A protein surface that mixes charged and nonpolar side chains poses a double problem: a binder must cover the greasy parts while compensating any charge it removes from water. The largely helical site considered here, on a bacterial RelE/ParE family toxin from a type II toxin-antitoxin system, was such a surface, and the binder was a 123-residue nanobody. All structures and effects on binding were computed estimates, presumably reasonable but never measured.

Target sequence: MPDQRKRLPAVFFRAATGREPVREWLRELEKEDRRVIGVDIKTVEFGWPVGMPVCKSVGKGIWEVRSNLARNRIARVLFCIYDGYMVLLHGLIKKSGKLPKVDLDLARERKSQVEEG

Starting nanobody: QVQLVETGGGLVQPGGSLRLSCTASGFTFEDYYMNWVRQAPGKGLEWLSGIRSKNGEIYYVDSVKGRFTISRDNAKNTLYLQMNSLQPDDTAVYFCARIGDWDDDRDDVYIYWGQGTQVTVSS

Folding the sequences together gives this model.
């Protein structure tokens, strides 16, 4: 058995209310979509630092795990790095296009909460 | 039951080449994302490369890009890693990995590992 130590272990962002938005989002997805996204997150956990096609910086200390899903959809899981952890901030699925500002702003807000708490 | 068996490791000179194979059984090989991972003595795991079944999408970490080539033969249930221009820093145990089924209790995926094959790059 290999040593299963992760280079960047993933944790879910937890809001002050106790909710974990990315965990909840994953649970709402189709089973195959969850599996593909989980695979790509795991790749980052064990392979960090890792670049395209799996992961890229989207600026201001926020990174994106990118997953190609069925029917030309793209999942994007935004995360920050804090205290040696990959903190999963926000997830979305779009067919194409740039990361919407509203989603990036939400991730930035959650990153600030991680850094304060 | 899932089994992954790596072969093709050995001793090689710096600058040399090796081709690793991983034979899979116990699952529908073509449906799964397959990876190569290595572990140098006293180090953590390094996730080197992966190849998806559907789109053939491939990734490499920067340290092996241009030198290593991942491929698969779905008819033979076999994953390959062609390693060229090997250097002493490539010395490690190399593992085949299938990233895995979703675990509803953990909200995460499982990883299935092979036993590994030793690659030693030395003069």
């Amino acid at each position: 058995m290999p040593d299963q130590r992760k280079r960047l272990p993933a944790v879910f962002f937890r809001a002050a209310t106790g909710r974990e938005p990315v965990r909840e989002w994953l649970r709402e997805l189709e089973k195959e979509d969850r599996r593909v996204i989980g695979v790509d997150i795991k790749t980052v956990e064990f392979g960090w630092p890792v670049g395209m096609p799996v992961c890229k910086s989207v600026g201001k200390g926020i990174w994106e795990v990118r997953s190609n899903l069925a029917r030309n959809r793209i999942a994007r899981v935004l995360f920050c790095i804090y205290d040696g952890y990959m903190v999963l901030l926000h997830g979305l699925i779009k067919k194409s296009g740039k990361l919407p500002k509203v989603d990036l702003d939400l991730a930035r807000e959650r990153k600030s909460q991680v850094e304060e708490g | 039951q899932v089994q992954l068996v790596e072969t093709g490791g050995g001793l090689v000179q710096p600058g040399g080449s090796l081709r690793l194979s991983c034979t899979a059984s116990g699952f529908t090989f073509e449906d799964y994302y397959m990876n190569w991972v290595r572990q140098a003595p006293g180090k953590g795991l390094e996730w080197l490369s992966g190849i998806r079944s559907k789109n053939g999408e491939i990734y490499y970490v920067d340290s092996v890009k241009g030198r290593f080539t991942i491929s698969r033969d779905n008819a033979k249930n076999t994953l390959y890693l062609q390693m060229n221009s090997l250097q002493p820093d490539d010395t490690a145990v190399y593992f085949c990995a299938r990233i895995g089924d979703w675990d509803d209790d953990r909200d995460d995926v499982y990883i299935y590992w092979g036993q590994g094959t030793q690659v030693t790059v030395s003069s």

Residues were numbered sequentially along each chain, not by an antibody scheme. Every mutation was made in the binder, and each mutant was compared with the working design, the best one up to that point.

The mutation V109Y enlarged a CDR3 valine whose contacts were unknown, because the starting design could not be placed reliably on the target. After V109Y, the binder showed roughly the same predicted affinity. Its placement remained uncertain, and Val109 was kept.

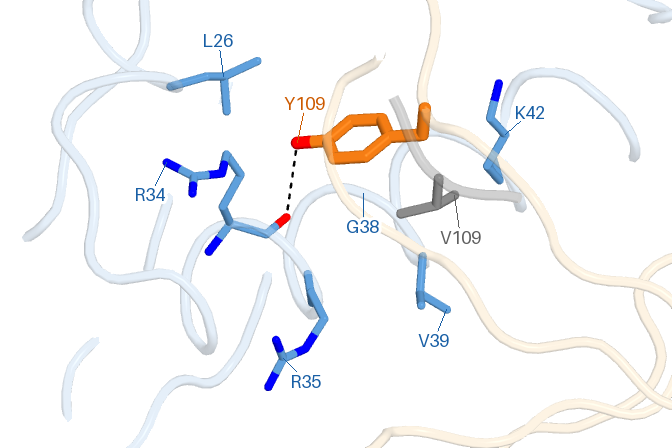
V109Y, with the old side chain in gray, the new one in orange and target residues, including Gly38, Val39 and Lys42, in blue. Dashes in these pictures mark polar contacts in a single prediction; a bond that most other predictions lack is treated as absent in the text.

W102F replaced a CDR3 tryptophan, likewise without assignable contacts, with a smaller aromatic residue. The complex was predicted to form less readily. No dependable binding geometry emerged to explain the loss, and the mutation was dropped.

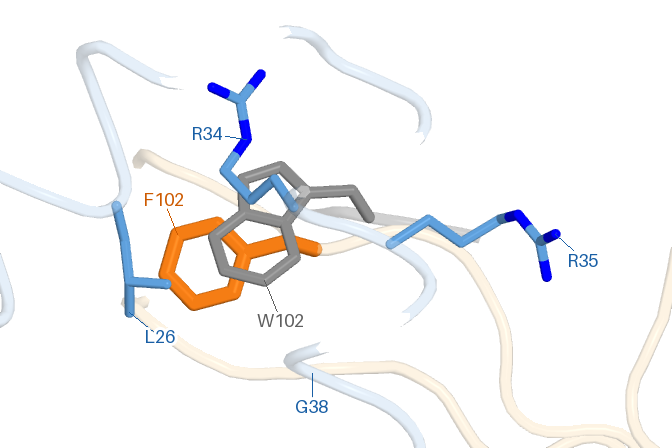
W102F beside target Leu26, Arg34, Arg35 and Gly38.

W102Y put a phenol in place of the same indole. It was annotated as affinity-reducing in the prediction. Contacts were again unresolved, but a ring bearing a hydrogen-bond donor was apparently not enough to replace Trp102, which stayed.

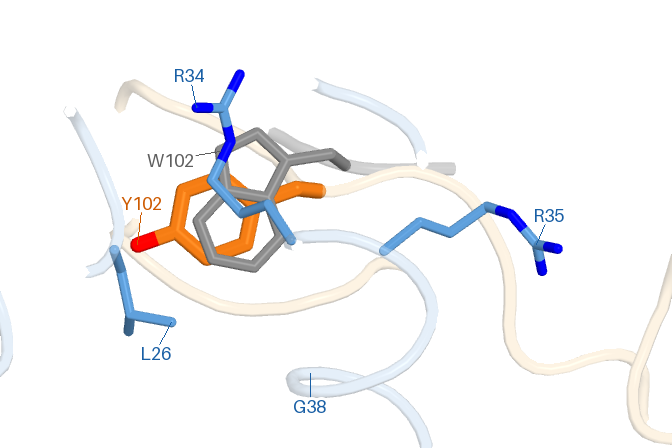
W102Y beside target Leu26, Arg34, Arg35 and Gly38.

I99F exchanged a CDR3 isoleucine with no established partners for phenylalanine. The binder showed a gain in predicted affinity and became the working design. It now adopted a defined position, with Phe99 against target Val39 and Lys42. The broad ring probably provided an anchor on the valine and the aliphatic stem of the lysine.

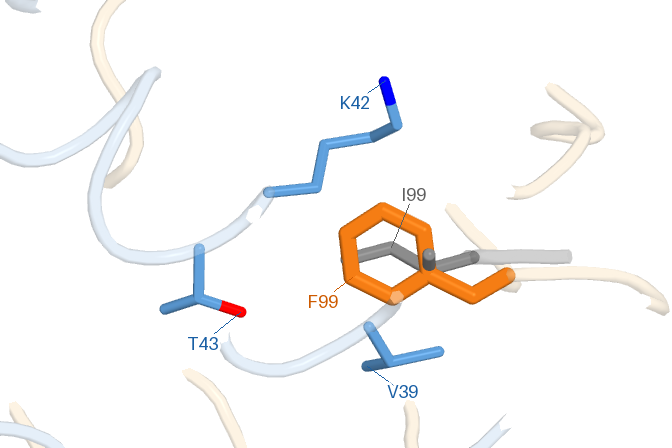
I99F with target Val39, Lys42 and Thr43.

Y33Q altered a CDR1 tyrosine that rested on target Val39. The complex was expected to form more readily, and the mutation was retained. Gln33 kept the valine contact and added a hydrogen bond to target Thr43, suggesting that a slim amide suited this partly polar spot. Elsewhere, binder Tyr32 and the backbone of Asp31 engaged target Arg35, binder Val61 left target Gly47, and binder Arg106 approached the like charge of target Lys6.

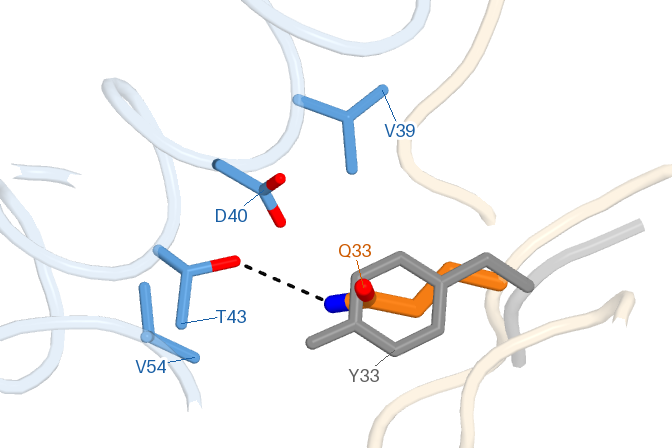
Y33Q with target Val39, Asp40, Thr43 and Val54.

R52K and Y59I were made together in CDR2, where Arg52 formed a salt bridge with target Asp40 and Tyr59 lay against target Pro53 and Val54. The pair was computed to be affinity-enhancing and was carried forward. Lys52 and Ile59 kept the same partners, while binder Tyr32 left target Arg35 and binder Arg106 withdrew from target Lys6. A neater fit or reduced repulsion may have helped, but neither mutation could be credited alone.

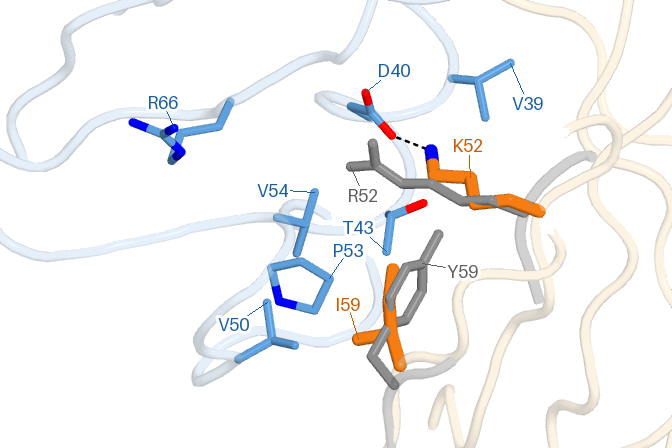
R52K and Y59I among target residues including Asp40, Pro53 and Val54.

S53P changed a CDR2 serine that made no persistent contact with the target. Predicted affinity rose, and the proline joined the working design. It made no lasting contact either, so the contacts did not explain the gain; proline may have stiffened the loop in a useful shape.

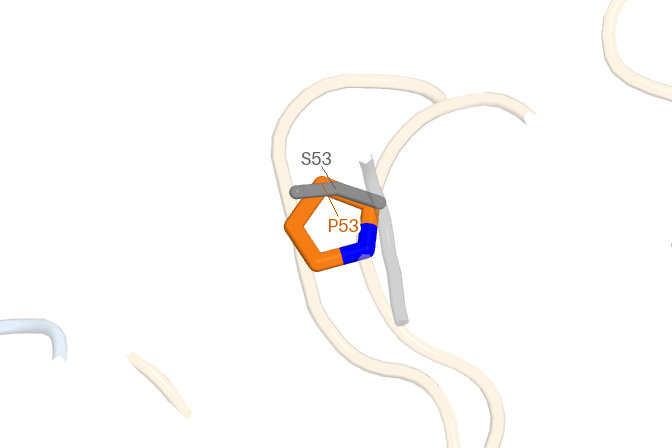
S53P, with no target residue near enough to be drawn.

F99L and D107G were combined in CDR3. Phe99 by then touched target Val39, Lys42 and Thr43, while Asp107 lay against target Phe12 and formed salt bridges with Arg23 and Arg27. The complex was predicted to form far less readily, and the mutant was discarded. Leu99 missed Thr43, and Gly107 lost the salt bridges and most of the packing. Either loss could have mattered, and a new bridge from binder Asp108 to target Lys6 did not compensate.

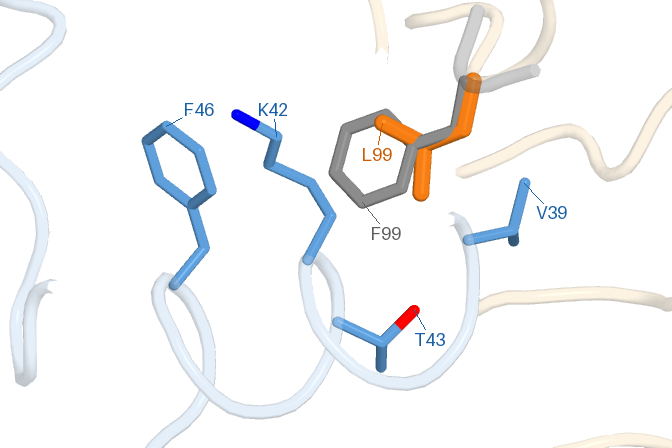
F99L with target Val39, Lys42, Thr43 and Phe46.

R106T and D108T neutralized two CDR3 residues: Arg106 grazed target Arg23, and Asp108 paired with target Lys42 while lying near the like charge of Glu45. The combination was modelled as affinity-neutral and was not adopted. Thr106 remained peripheral and Thr108 hydrogen-bonded to Lys42, so relief of repulsion may have offset the lost salt bridge.

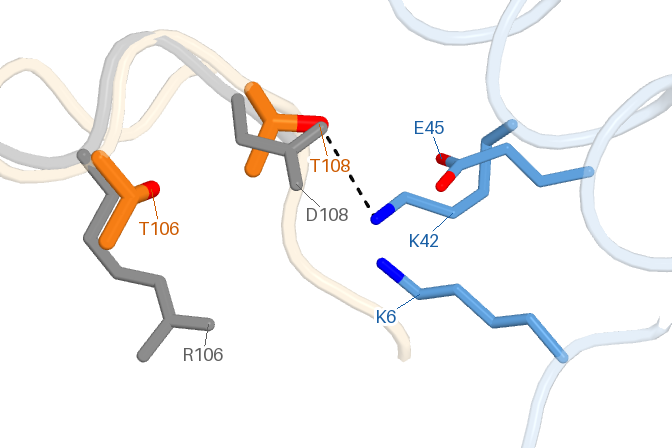
R106T and D108T with target Lys6, Lys42 and Glu45.

I111V shortened a CDR3 side chain lying against target Lys42 and Phe46. The binder showed parity in predicted affinity with the working design, which kept Ile111. Val111 reached only Lys42, implying that the contact with Phe46 from this position contributed little.

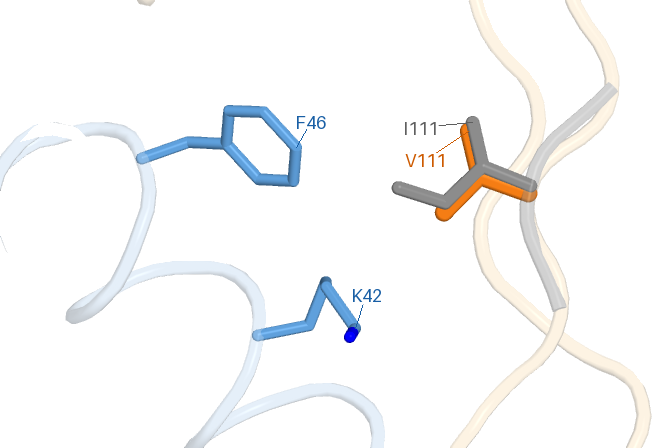
I111V with target Lys42 and Phe46.

D107I replaced the binder aspartate that sat against target Phe12 and paired with Arg23 and Arg27. The complex was expected to form about as readily, and Asp107 stayed. Ile107 touched the same residues and also target Leu26, while the backbone of binder Gly100 gained a hydrogen bond to target Arg35. Nonpolar packing seemed able to stand in for charge pairing here.

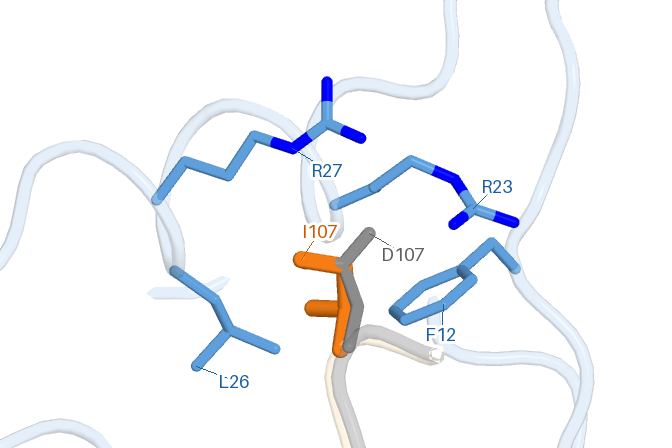
D107I with target Phe12, Arg23, Leu26 and Arg27.

Q33E and F99L changed two binder residues that both met target Val39 and Thr43, with Phe99 also touching Lys42. The pair was computed to be strongly affinity-reducing and was rejected. Glu33 lost the glutamine's contacts and sat near the negative charge of target Asp40, while Leu99 again missed Thr43. Binder Trp47 and Ile59 also parted from target Gly47 and Val54, respectively. Repulsion and poorer packing were both plausible causes.

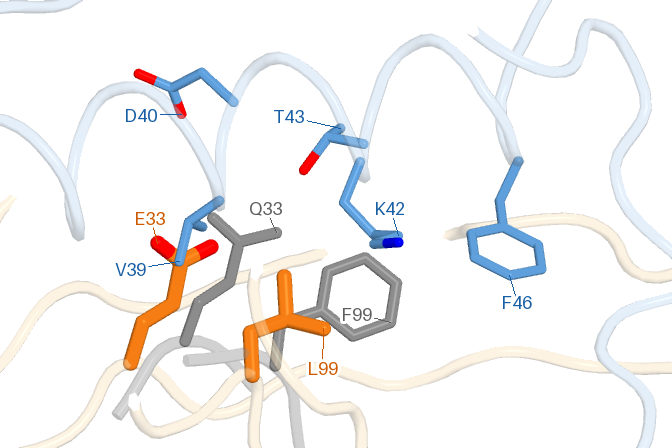
Q33E and F99L with target Val39, Asp40, Lys42, Thr43 and Phe46.

I59Y and F99L restored tyrosine where binder Ile59 met target Pro53 and Val54, and removed the ring lying across target Val39, Lys42 and Thr43. The binder showed a large loss in predicted affinity, and neither mutation was kept. Tyr59 shifted to target Thr43 and Val50, Leu99 lost Thr43, and binder Trp47 lost Thr43 and Gly47. Tyrosine may have crowded Trp47, although every mutant containing F99L had fared much worse, casting suspicion on leucine without isolating it.

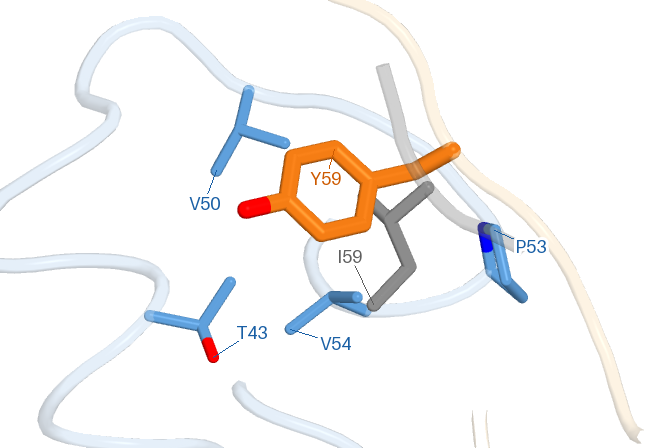
I59Y with target Thr43, Val50, Pro53 and Val54.

K52M replaced the CDR2 lysine paired with target Asp40 by an uncharged chain of similar size. The complex was predicted to form far less readily, so Lys52 stayed. Met52 only brushed Asp40, and new contacts from binder Gln39 and Glu46 to target Asp3 and Arg7 did not make up the difference. This single mutation pointed to the salt bridge as a major support of the interface.

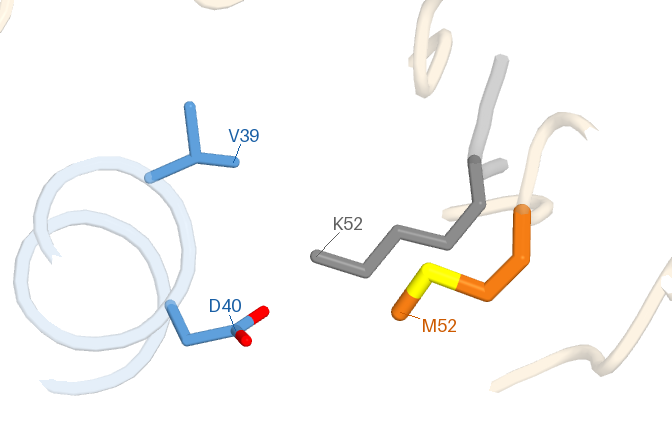
K52M with target Val39 and Asp40.

D108S removed the binder carboxylate that paired with target Lys42 close to Glu45. It was annotated as affinity-neutral in the prediction and was not adopted. Ser108 scarcely reached Lys42, which instead hydrogen-bonded to the backbone of binder Val109. As with threonine, the attraction and repulsion given up may have roughly cancelled.

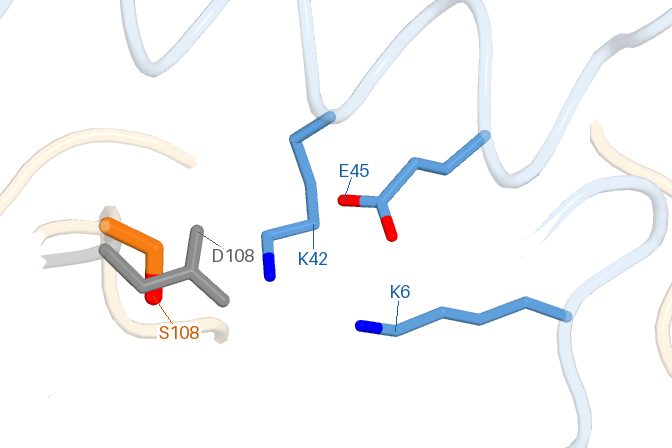
D108S with target Lys6, Lys42 and Glu45.

W102Q substituted an amide for the CDR3 indole, which now rested on target Arg34. Predicted affinity fell relative to the working design, and Trp102 was retained. Gln102 left Arg34 and made only glancing contact with target Lys31. Together with the earlier phenylalanine and tyrosine results, this suggested a need for the full indole surface.

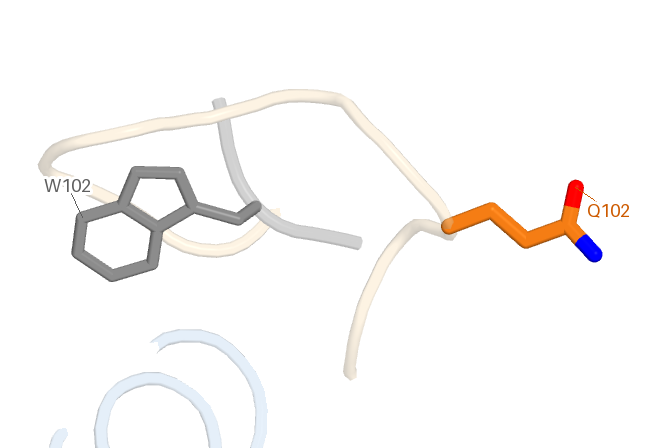
W102Q, with the old binder superimposed on the new pose and no target residue near enough to be drawn.

D107F and Y110T changed the binder aspartate that met target Phe12, Arg23 and Arg27, along with a CDR3 tyrosine lacking any stable target contact. The complex was predicted to form more readily, and both mutations were kept. Phe107 gave up the salt bridges but lay against those residues and Leu26, and binder Trp102 extended its contact to target Arg35. Thr110 found no partner. An aromatic face could suit this patch of arginines and nonpolar residues, although an indirect contribution from Y110T could not be excluded.

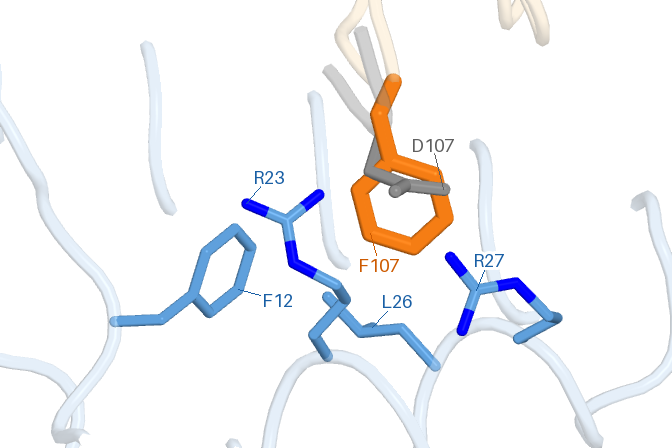
D107F with target Phe12, Arg23, Leu26 and Arg27.

F99D and W102L replaced two CDR3 aromatics, Phe99 on target Val39, Lys42 and Thr43, and Trp102 on target Arg34 and Arg35. The pair was computed to be strongly affinity-reducing and was discarded. Asp99 formed a salt bridge with Arg35 but kept only Val39 of the former partners, Leu102 held only Arg34, and binder Trp113 moved from target Phe46 to Pro2. The new ion pair apparently could not repay the lost packing.

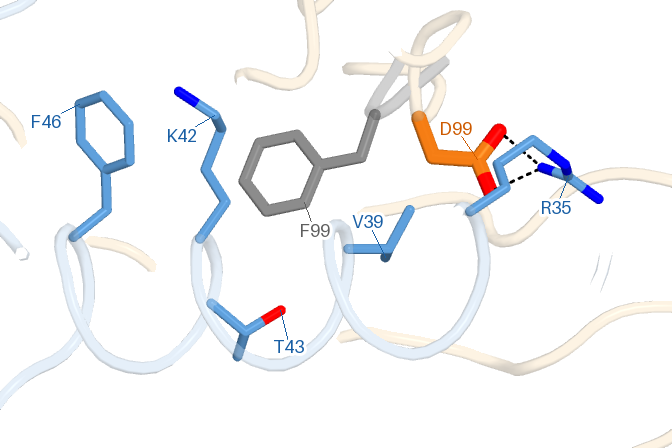
F99D with target Arg35, Val39, Lys42, Thr43 and Phe46.

F99I returned the starting isoleucine to the binder position spanning target Val39, Lys42 and Thr43. The binder showed a loss in predicted affinity, so Phe99 stayed. Ile99 missed Thr43, binder Trp113 again traded target Phe46 for Pro2, and binder Leu45 met target Pro2 and Asp3. Leucine, aspartate and isoleucine had all failed to reach Thr43, suggesting that the span of the ring mattered.

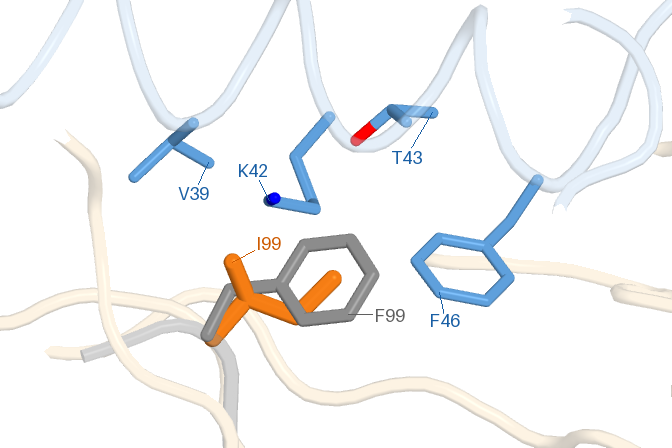
F99I with target Val39, Lys42, Thr43 and Phe46.

The best design overall carried Y33Q, R52K, S53P, Y59I, I99F, D107F and Y110T. It was predicted to bind far better than the starting nanobody, and its interface was modelled with confidence.

Final sequence: QVQLVETGGGLVQPGGSLRLSCTASGFTFEDYQMNWVRQAPGKGLEWLSGIKPKNGEIIYVDSVKGRFTISRDNAKNTLYLQMNSLQPDDTAVYFCARFGDWDDDRFDVTIYWGQGTQVTVSS

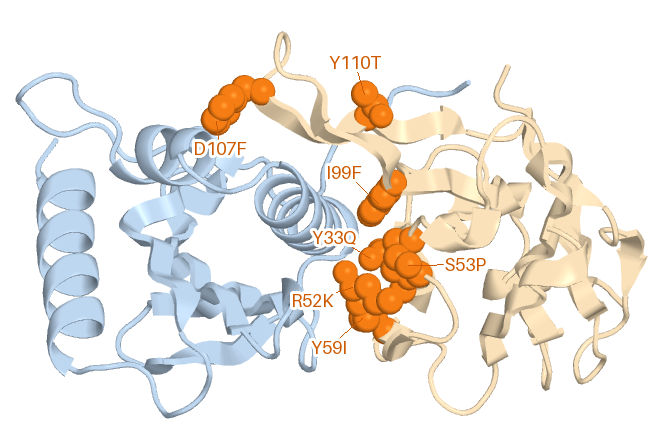
The whole final complex, with the target in pale blue, the binder in pale orange and side chains that differ from the start as orange spheres.

Taken together, the predictions favored a binder that gripped the target helix from Arg34 to Gly47 with both aromatic and polar groups. They called for phenylalanine at binder position 99 across target Val39, Lys42 and Thr43, tryptophan at 102 against target Arg34 and Arg35, a neutral amide at 33 to hydrogen-bond with target Thr43, and a positive charge at 52 opposite target Asp40. Isoleucine at 59, on target Pro53 and Val54, and phenylalanine at 107, on the patch around target Phe12 and Leu26, were favored as members of paired mutations. Proline at binder position 53 helped without a direct contact. Framework Trp47 and Trp113 covered target Phe46 but were never varied, while binder positions 106, 108 and 111 tolerated the smaller or neutral residues tried.

The predictions disfavored removing the charge at binder position 52, shrinking the indole at 102 or replacing the ring at 99, and probably also placing an acid at 33 beside target Asp40. Salt bridges thus appeared unequal in value: the one to Asp40 was worth preserving, whereas those from binder positions 107 and 108 could be exchanged for nonpolar packing or a hydrogen bond at little predicted cost.